# Fitting a minibinder to an acidic helical surface

How does a binder hold a surface crowded with carboxylates, which are costly to strip of water? This site, on an NAD(P)-binding domain-containing protein from Lentilactobacillus, mixes acidic side chains with lysines and nonpolar patches. A 92-residue minibinder faces it with helices 3 and 4. All structures and binding outcomes here are computed, not measured.

Target: MKKLLILDNHSSVVGALLPLLDENDDISYHVFSGDLQSSGDYLQQLKDVDWILAAVGVKDADLDFESLFDAIDEVAPHISHFIMLSYAGVDDELTAPIHYRDVADPTEFIKQQRYAIKIVDESEIPYSIVRMVTLTDGPRTEYNLYNEGVKMPAGQVAASNVADLVFDMLVNQKLINRSVGIVNA

Starting binder: NKQKELLRKLKDSPEALNELIEEIIRELRREGKLKVELSEEDREELRKLGRRFAEKFLAKKGEISEDDIEFILYLLGRKLGRRIEKIAERNQ

Computed backbone of the complex, before any changes:
């Protein structure tokens, strides 16, 4: 059984993912309780963790990850897969701009997302980046994936589509050390 | 190299770190985000944070690039600014 720690900040993707995890017998999960910017709050919750899903949202990803990785350095868990939910635009890959909700300063937002990615990249933990466009509460549909280095359209993506991708990545250990953009088909 | 010496200066020089902290305070006041006075105890808390942060990155093995220094300084400013906001909330 693998132990998954979920960093959630009111994520609709996490909301869609938890029912899938509840019906899976091979994954035990815990949703982080505490302040994402307090390194001490992670220490006990990192014990025996195999996987992390970071769904920290549009604000303060750099500060959250700095605090998290201070705790990871101290606890030294054997994490074999780190999945970050990030946003399309971090690789300058969008063919048209996206205005994400609750983002007052897009330039600072992208910088903070890029620095969070830099933190996990430099940790040498195997990781995946899921670059999301605007999330919706729409139905499960087909979706397209865009590899790193490939231009991708602006658009929308159902939270359930992202949750299905994340679930597949966990169950089948896919996209390790990859960055993919996701958009509804 | 010069960027690694800047981090050492921030770690070891109370004057350099004080200057950074006071500049952040001035910016937050100019933006209307800080309305209380910070005590010397509050400033010492910020200095301890800054020194520990700089020490963390100086302990890393390997080369520190100019991009790495920009990243480190950006992140330090963000951490200090957020801590100032928390101190202000605590003292109201």
């Amino acid at each position: 059984m693998k132990k998954l720690l979920i960093l959630d900040n009111h994520s609709s993707v996490v909301g869609a993912l938890l029912p899938l995890l509840d019906e899976n017998d091979d994954i035990s999960y815990h949703v982080f309780s505490g302040d994402l910017q307090s390194s001490g709050d992670y220490l006990q919750q990192l014990k025996d963790v195999d996987w992390i899903l970071a769904a920290v949202g549009v604000k303060d990803a750099d500060l959250d990850f700095e605090s998290l990785f201070d705790a990871i350095d101290e606890v030294a868990p054997h994490i074999s897969h780190f999945i970050m939910l990030s946003y399309a635009g971090v690789d300058d890959e969008l063919t048209a701009p996206i205005h994400y909700r609750d983002v007052a300063d897009p330039t600072e937002f992208i910088k903070q997302q890029r620095y969070a990615i830099k933190i996990v990249d430099e940790s040498e933990i195997p990781y995946s980046i899921v670059r999301m466009v605007t999330l919706t509460d729409g139905p499960r549909t087909e979706y397209n994936l865009y590899n790193e280095g490939v231009k991708m359209p602006a658009g929308q993506v159902a939270a359930s589509n992202v949750a299905d991708l994340v679930f597949d990545m966990l169950v089948n250990q896919k996209l390790i050390n990859r960055s993919v953009g996701i958009v509804n088909a | 190299n010069k960027q690694k010496e800047l981090l050492r200066k921030l770690k070891d020089s109370p004057e350099a770190l004080n200057e950074l902290i006071e500049e952040i305070i001035r910016e937050l006041r100019r933006e209307g985000k800080l309305k209380v006075e910070l005590s010397e105890e509050d400033r010492e808390e910020l200095r301890k944070l800054g020194r520990r942060f700089a020490e963390k990155f100086l302990a890393k093995k390997g080369e520190i690039s100019e991009d790495d220094i920009e990243f480190i300084l950006y992140l330090l400013g963000r951490k200090l600014g957020r801590r100032i906001e928390k101190i202000a909330e605590r003292n109201q």

## Design 1: L49V

Binder L49, in helix 3, makes no lasting target contact. Should L49V go into affinity maturation?

Result: Yes; it is predicted to boost binding over the start and is carried forward. V49 also lacks a steady partner, so contacts do not explain the gain.

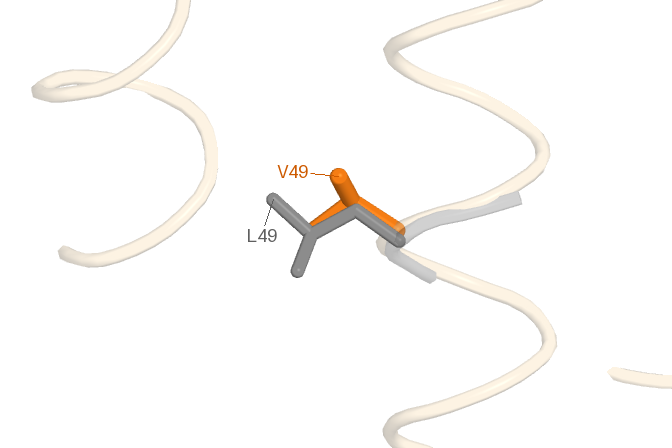
L49V, old side chain gray and new orange, with no target residue (blue elsewhere) near enough to draw. The close-ups each come from a single predicted structure, whose polar contacts are dashed; only those that persist from model to model count as bonds in the text.

## Design 2: Y74H

In helix 4, Y74 hydrogen-bonds to target E108 and Q112 and lies against K111, Q112 and Y115. Would Y74H make a stronger or weaker candidate?

Result: Weaker, by prediction. Histidine retains target E108, K111 and Y115 but loses Q112, so the smaller ring probably fills this patch less well.

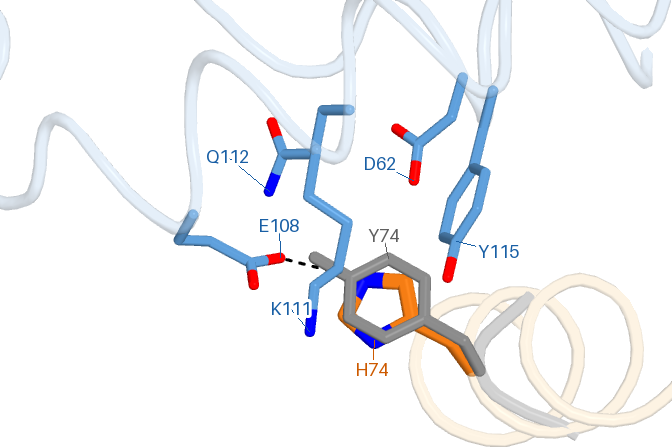
Y74H with target D62, E108, K111, Q112 and Y115.

## Design 3: K79Y

K79, in helix 4, rests against target E66 in a salt bridge. Is K79Y an improvement or a regression from the best design so far?

Result: A large predicted regression. Tyrosine only grazes target L63, and losing the charge pair is the likely cost.

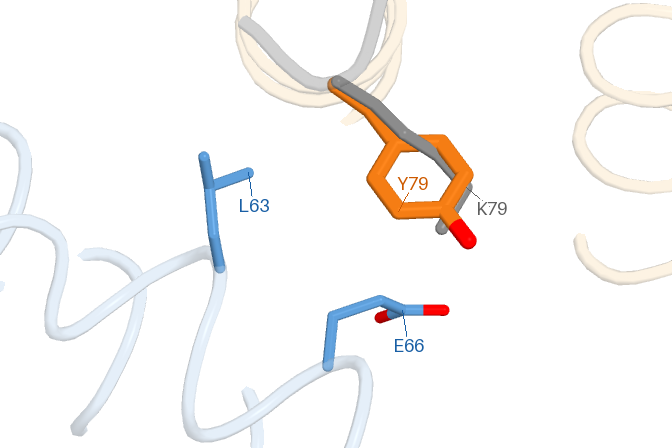
K79Y with target L63 and E66.

## Design 4: L75I, K79F, R82T

Along helix 4, L75 touches target D62 and E66, K79 pairs with target E66, and R82 bridges to target D60 while touching L63. Should these mutations advance?

Result: No; they are expected to undermine binding. I75 keeps its partners, F79 meets target L63 and E66, and T82 brushes target Q37 and L63. Lost salt bridges may be responsible, but no mutation is isolated.

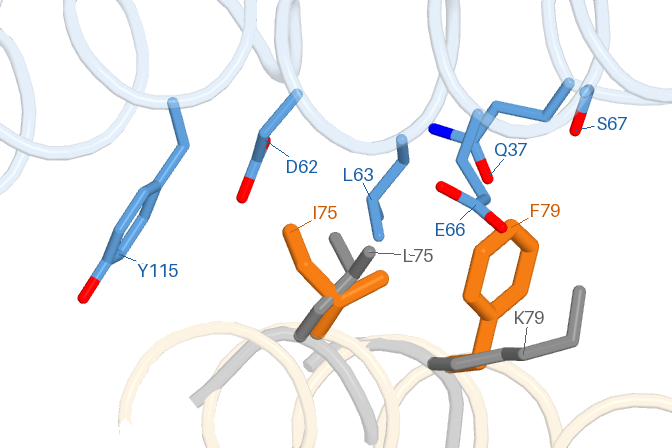
L75I and K79F with target residues including D62, L63 and E66.

## Design 5: K56S, D68L, E70R

K56 (helix 3) pairs with target E66 and D70. In helix 4, D68 pairs with target K118, and binder E70 skims target Y115. Is this variant stronger or weaker?

Result: Much weaker, as modelled. None of the new residues holds a target contact, and binder Y74 and L75 lose contacts too. These losses apparently outweigh new bridges from binder R52 to target D70 and D73.

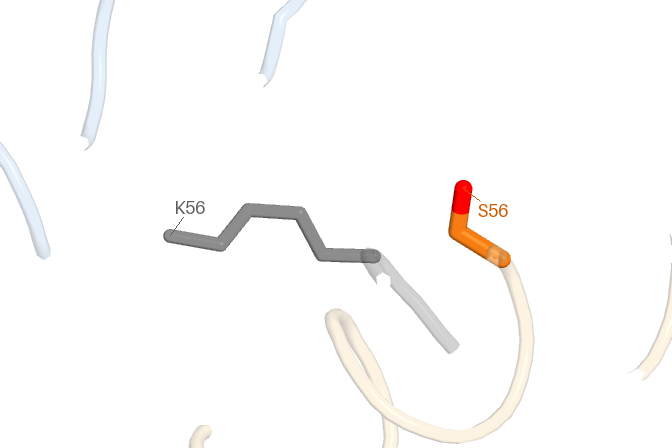
K56S, with the old binder overlaid on the new pose and no target residue close enough to draw.

## Design 6: F53W, Y74H, K79R

F53 (helix 3) lightly touches target E66, the salt-bridge partner of binder K79, while Y74 hydrogen-bonds to target E108 and Q112. Is this combination an improvement or a regression?

Result: A large computed regression. W53 hydrogen-bonds to target E66, H74 switches to target D62, and R79 keeps the bridge while reaching target S67. Y74H, unfavorable alone, probably contributes, but the contacts leave the size of the drop unexplained.

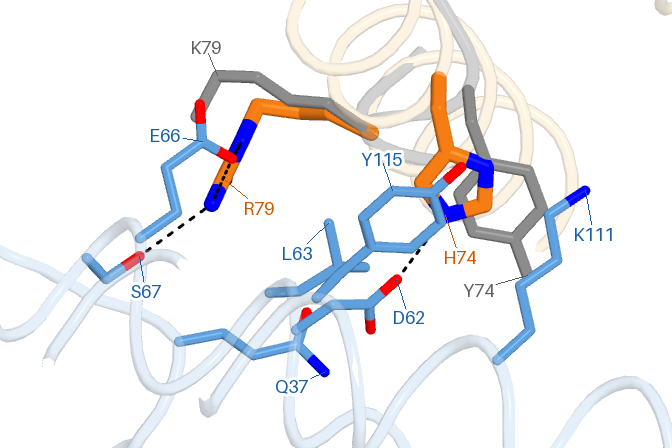
Y74H and K79R with target residues including D62, E66, S67, K111 and Y115.

## Design 7: K9G, S13N, Y74F

K9 (helix 1) and S13 (a loop) have no regular target partners, whereas Y74 hydrogen-bonds to target E108 and Q112. Should this set go forward?

Result: No; predicted binding falls. F74 still lies against target E108, K111, Q112 and Y115 but makes no hydrogen bonds. The missing hydroxyl is a plausible cause, though G9 and N13, still off the interface, could affect the fold.

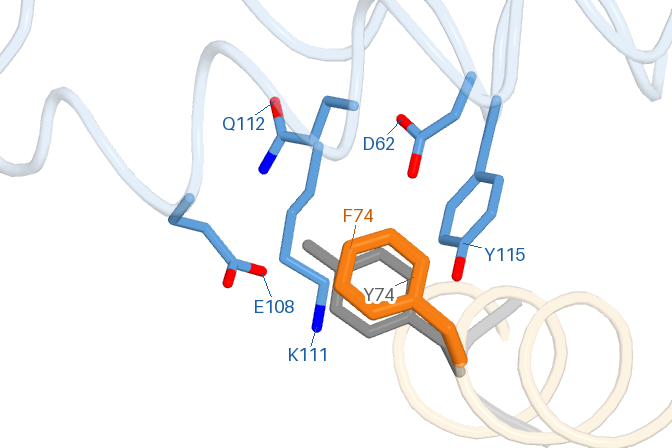
Y74F with target D62, E108, K111, Q112 and Y115.

## Design 8: K56Y, F71V, R78N

K56 pairs with target E66 and D70. In helix 4, F71 nestles against target Y115, K118 and I119, and R78 bridges target D60 and D62. Would this candidate be stronger or weaker?

Result: Far weaker, by prediction. No reliable bound arrangement emerges, so new contacts cannot be read or blame assigned.

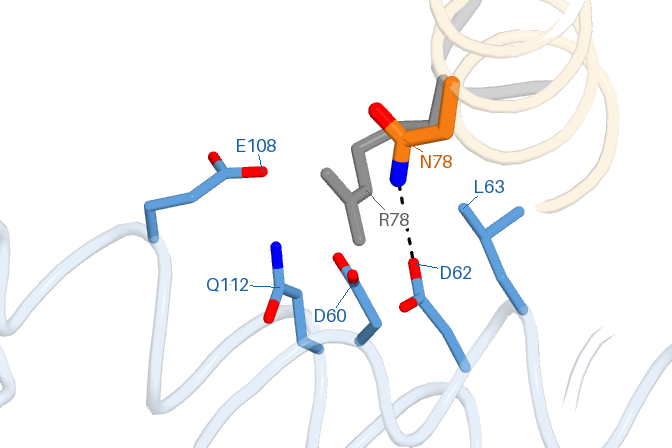
R78N with target D60, D62, L63, E108 and Q112.

## Design 9: F71V

The F71 ring covers target Y115, K118 and I119. Is F71V alone an improvement or a regression?

Result: A large predicted regression. Valine misses target I119, while binder D68 loses target K118 and binder Y74 loses target Q112. The bulky ring probably both fills this patch and seats its neighbors.

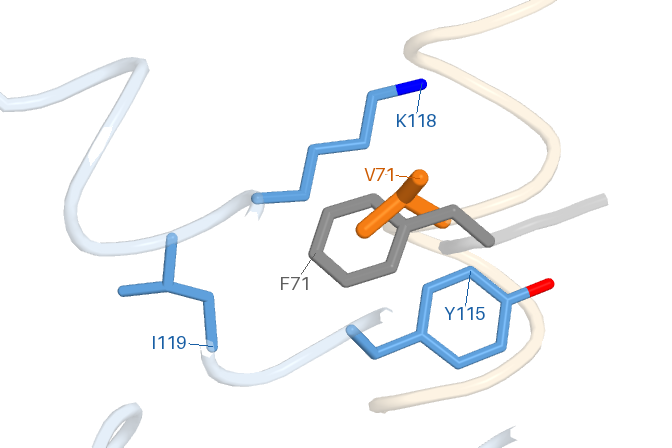
F71V with target Y115, K118 and I119.

## Design 10: F53H, R78L, R82V

F53 grazes target E66, R78 pairs with target D60 and D62, and R82 also pairs with target D60. Do these mutations belong in affinity maturation?

Result: No; modelled binding drops sharply. The binder shifts, H53 hydrogen-bonds to target E122, and L78 and V82 lean on target L63. Nonpolar contact seemingly cannot replace the charge pairs, although the three effects are entangled.

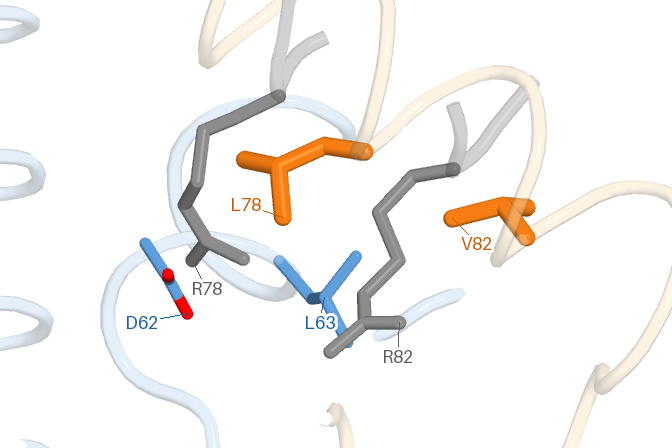
R78L and R82V with target D62 and L63, the old binder overlaid on the new pose.

## Design 11: R78L

Besides bridging target D60 and D62, binder R78 lies along target L63 and Q112. Is R78L alone stronger or weaker?

Result: Much weaker in the prediction, which finds no dependable placement for the binder. Arginine's charge and reach probably anchor it between the aspartates.

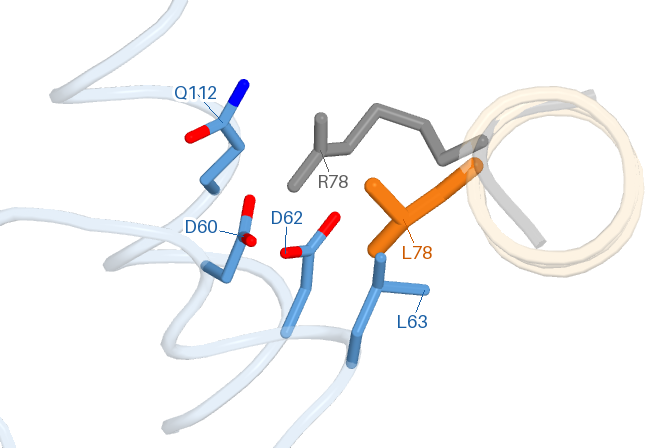
R78L overlaid on the earlier design's pose, with target D60, D62, L63 and Q112.

## Design 12: L28F, K56M, R83I

L28 (helix 2) and R83 (helix 4) lack stable target contacts, while K56 bridges target E66 and D70. Is this an improvement or a regression from the best design so far?

Result: A predicted improvement, and all three mutations join L49V. F28 and I83 stay off the interface, and M56 settles against target E122. Binder V49 and R52 now reach target E66, although binder Y74 loses its hydrogen bond to target Q112 and binder R82 its bridge to target D60. Helix 3 may fit better, but no single mutation earns the credit.

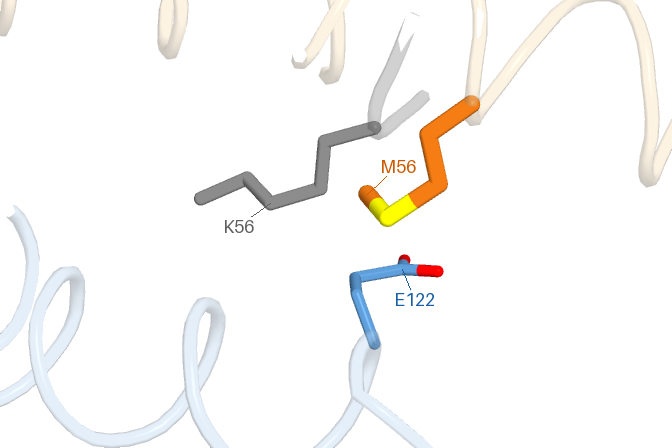
K56M with target E122, the old binder overlaid on the new pose.

## Design 13: R52K

R52, in helix 3, now bridges target E66 and D73 and rests on D70. Should R52K advance?

Result: No; it is expected to undermine binding severely. Lysine pairs with target D70 instead, and binder V49, F53 and M56 lose contacts. Charge alone seems insufficient without arginine's longer, broader tip.

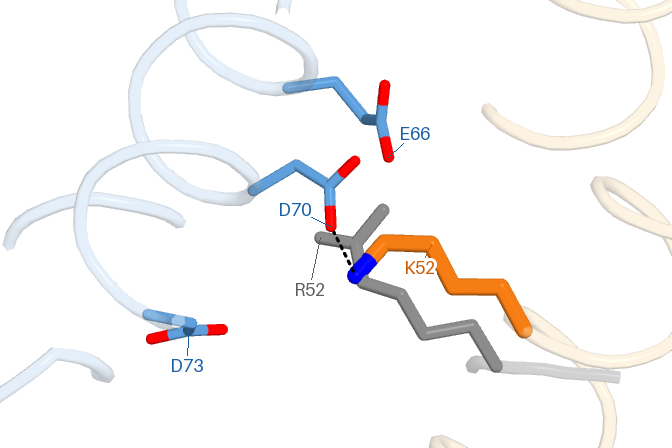
R52K with target E66, D70 and D73, the old binder overlaid on the new pose.

## Design 14: V49L, F57K, L75M

V49 touches target E66, F57 (helix 3) covers target K118 and E122, and L75 meets target D62 and E66. Would this candidate be stronger or weaker?

Result: Far weaker, as computed. L49 and M75 keep their partners, but K57 hardly reaches target E122, and binder F53 and K60 lose contacts. Removing the ring may loosen helix 3, though undoing L49V or changing L75 could also matter.

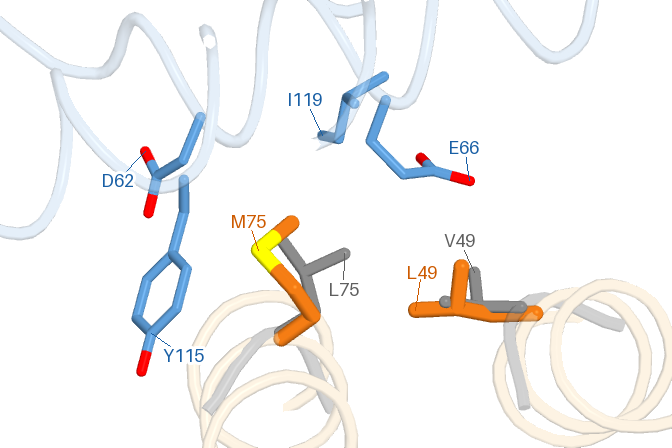
L75M and V49L with target D62, E66, Y115 and I119.

## Design 15: F57Y

This mutation adds a hydroxyl to the ring lying against target K118 and E122. Is it an improvement or a regression?

Result: A large predicted regression. Y57 holds no steady contact, binder R52 loses its bridge to target D73, and like charges approach across the interface. The hydroxyl may not fit, displacing helix 3.

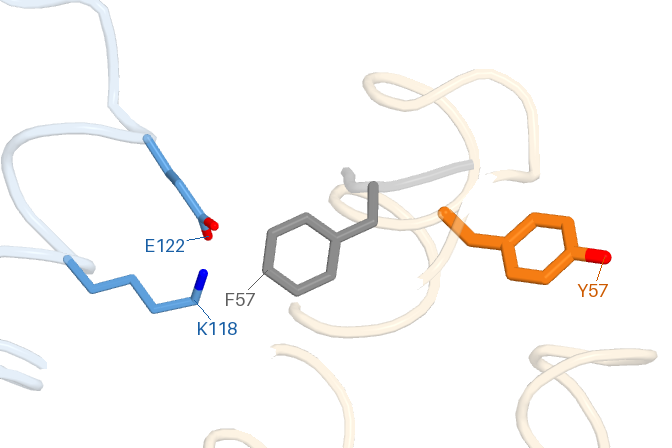
F57Y with target K118 and E122.

## The final design: L28F, L49V, K56M, R83I

Design 12 is the best overall, with a confidently modelled interface and far better predicted binding than the start.

Final binder: NKQKELLRKLKDSPEALNELIEEIIREFRREGKLKVELSEEDREELRKVGRRFAEMFLAKKGEISEDDIEFILYLLGRKLGRIIEKIAERNQ

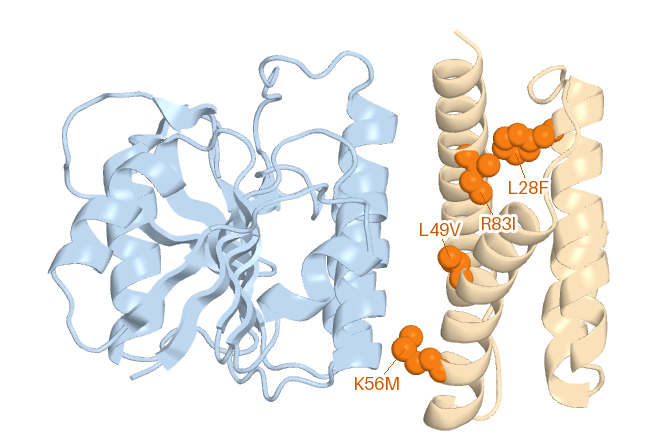
The final complex, target pale blue and binder pale orange, with side chains that differ from the start as orange spheres.

## What this target wants

On binder helix 4, the predictions favor arginine at 78 for target D60 and D62, and lysine at 79 for target E66. They also favor phenylalanine at 71 against target Y115, K118 and I119, and tyrosine at 74, hydrogen-bonded to target E108.

On helix 3, they favor arginine at 52 spanning target E66 and D73, phenylalanine at 57 against target K118 and E122, and valine at 49. Methionine at 56 is supported only alongside binder F28 and I83.

They argue against removing the binder's charge at 78 or 79, shrinking its side chains at 71 or 74, and assuming that conservative swaps such as R52K or F57Y are harmless.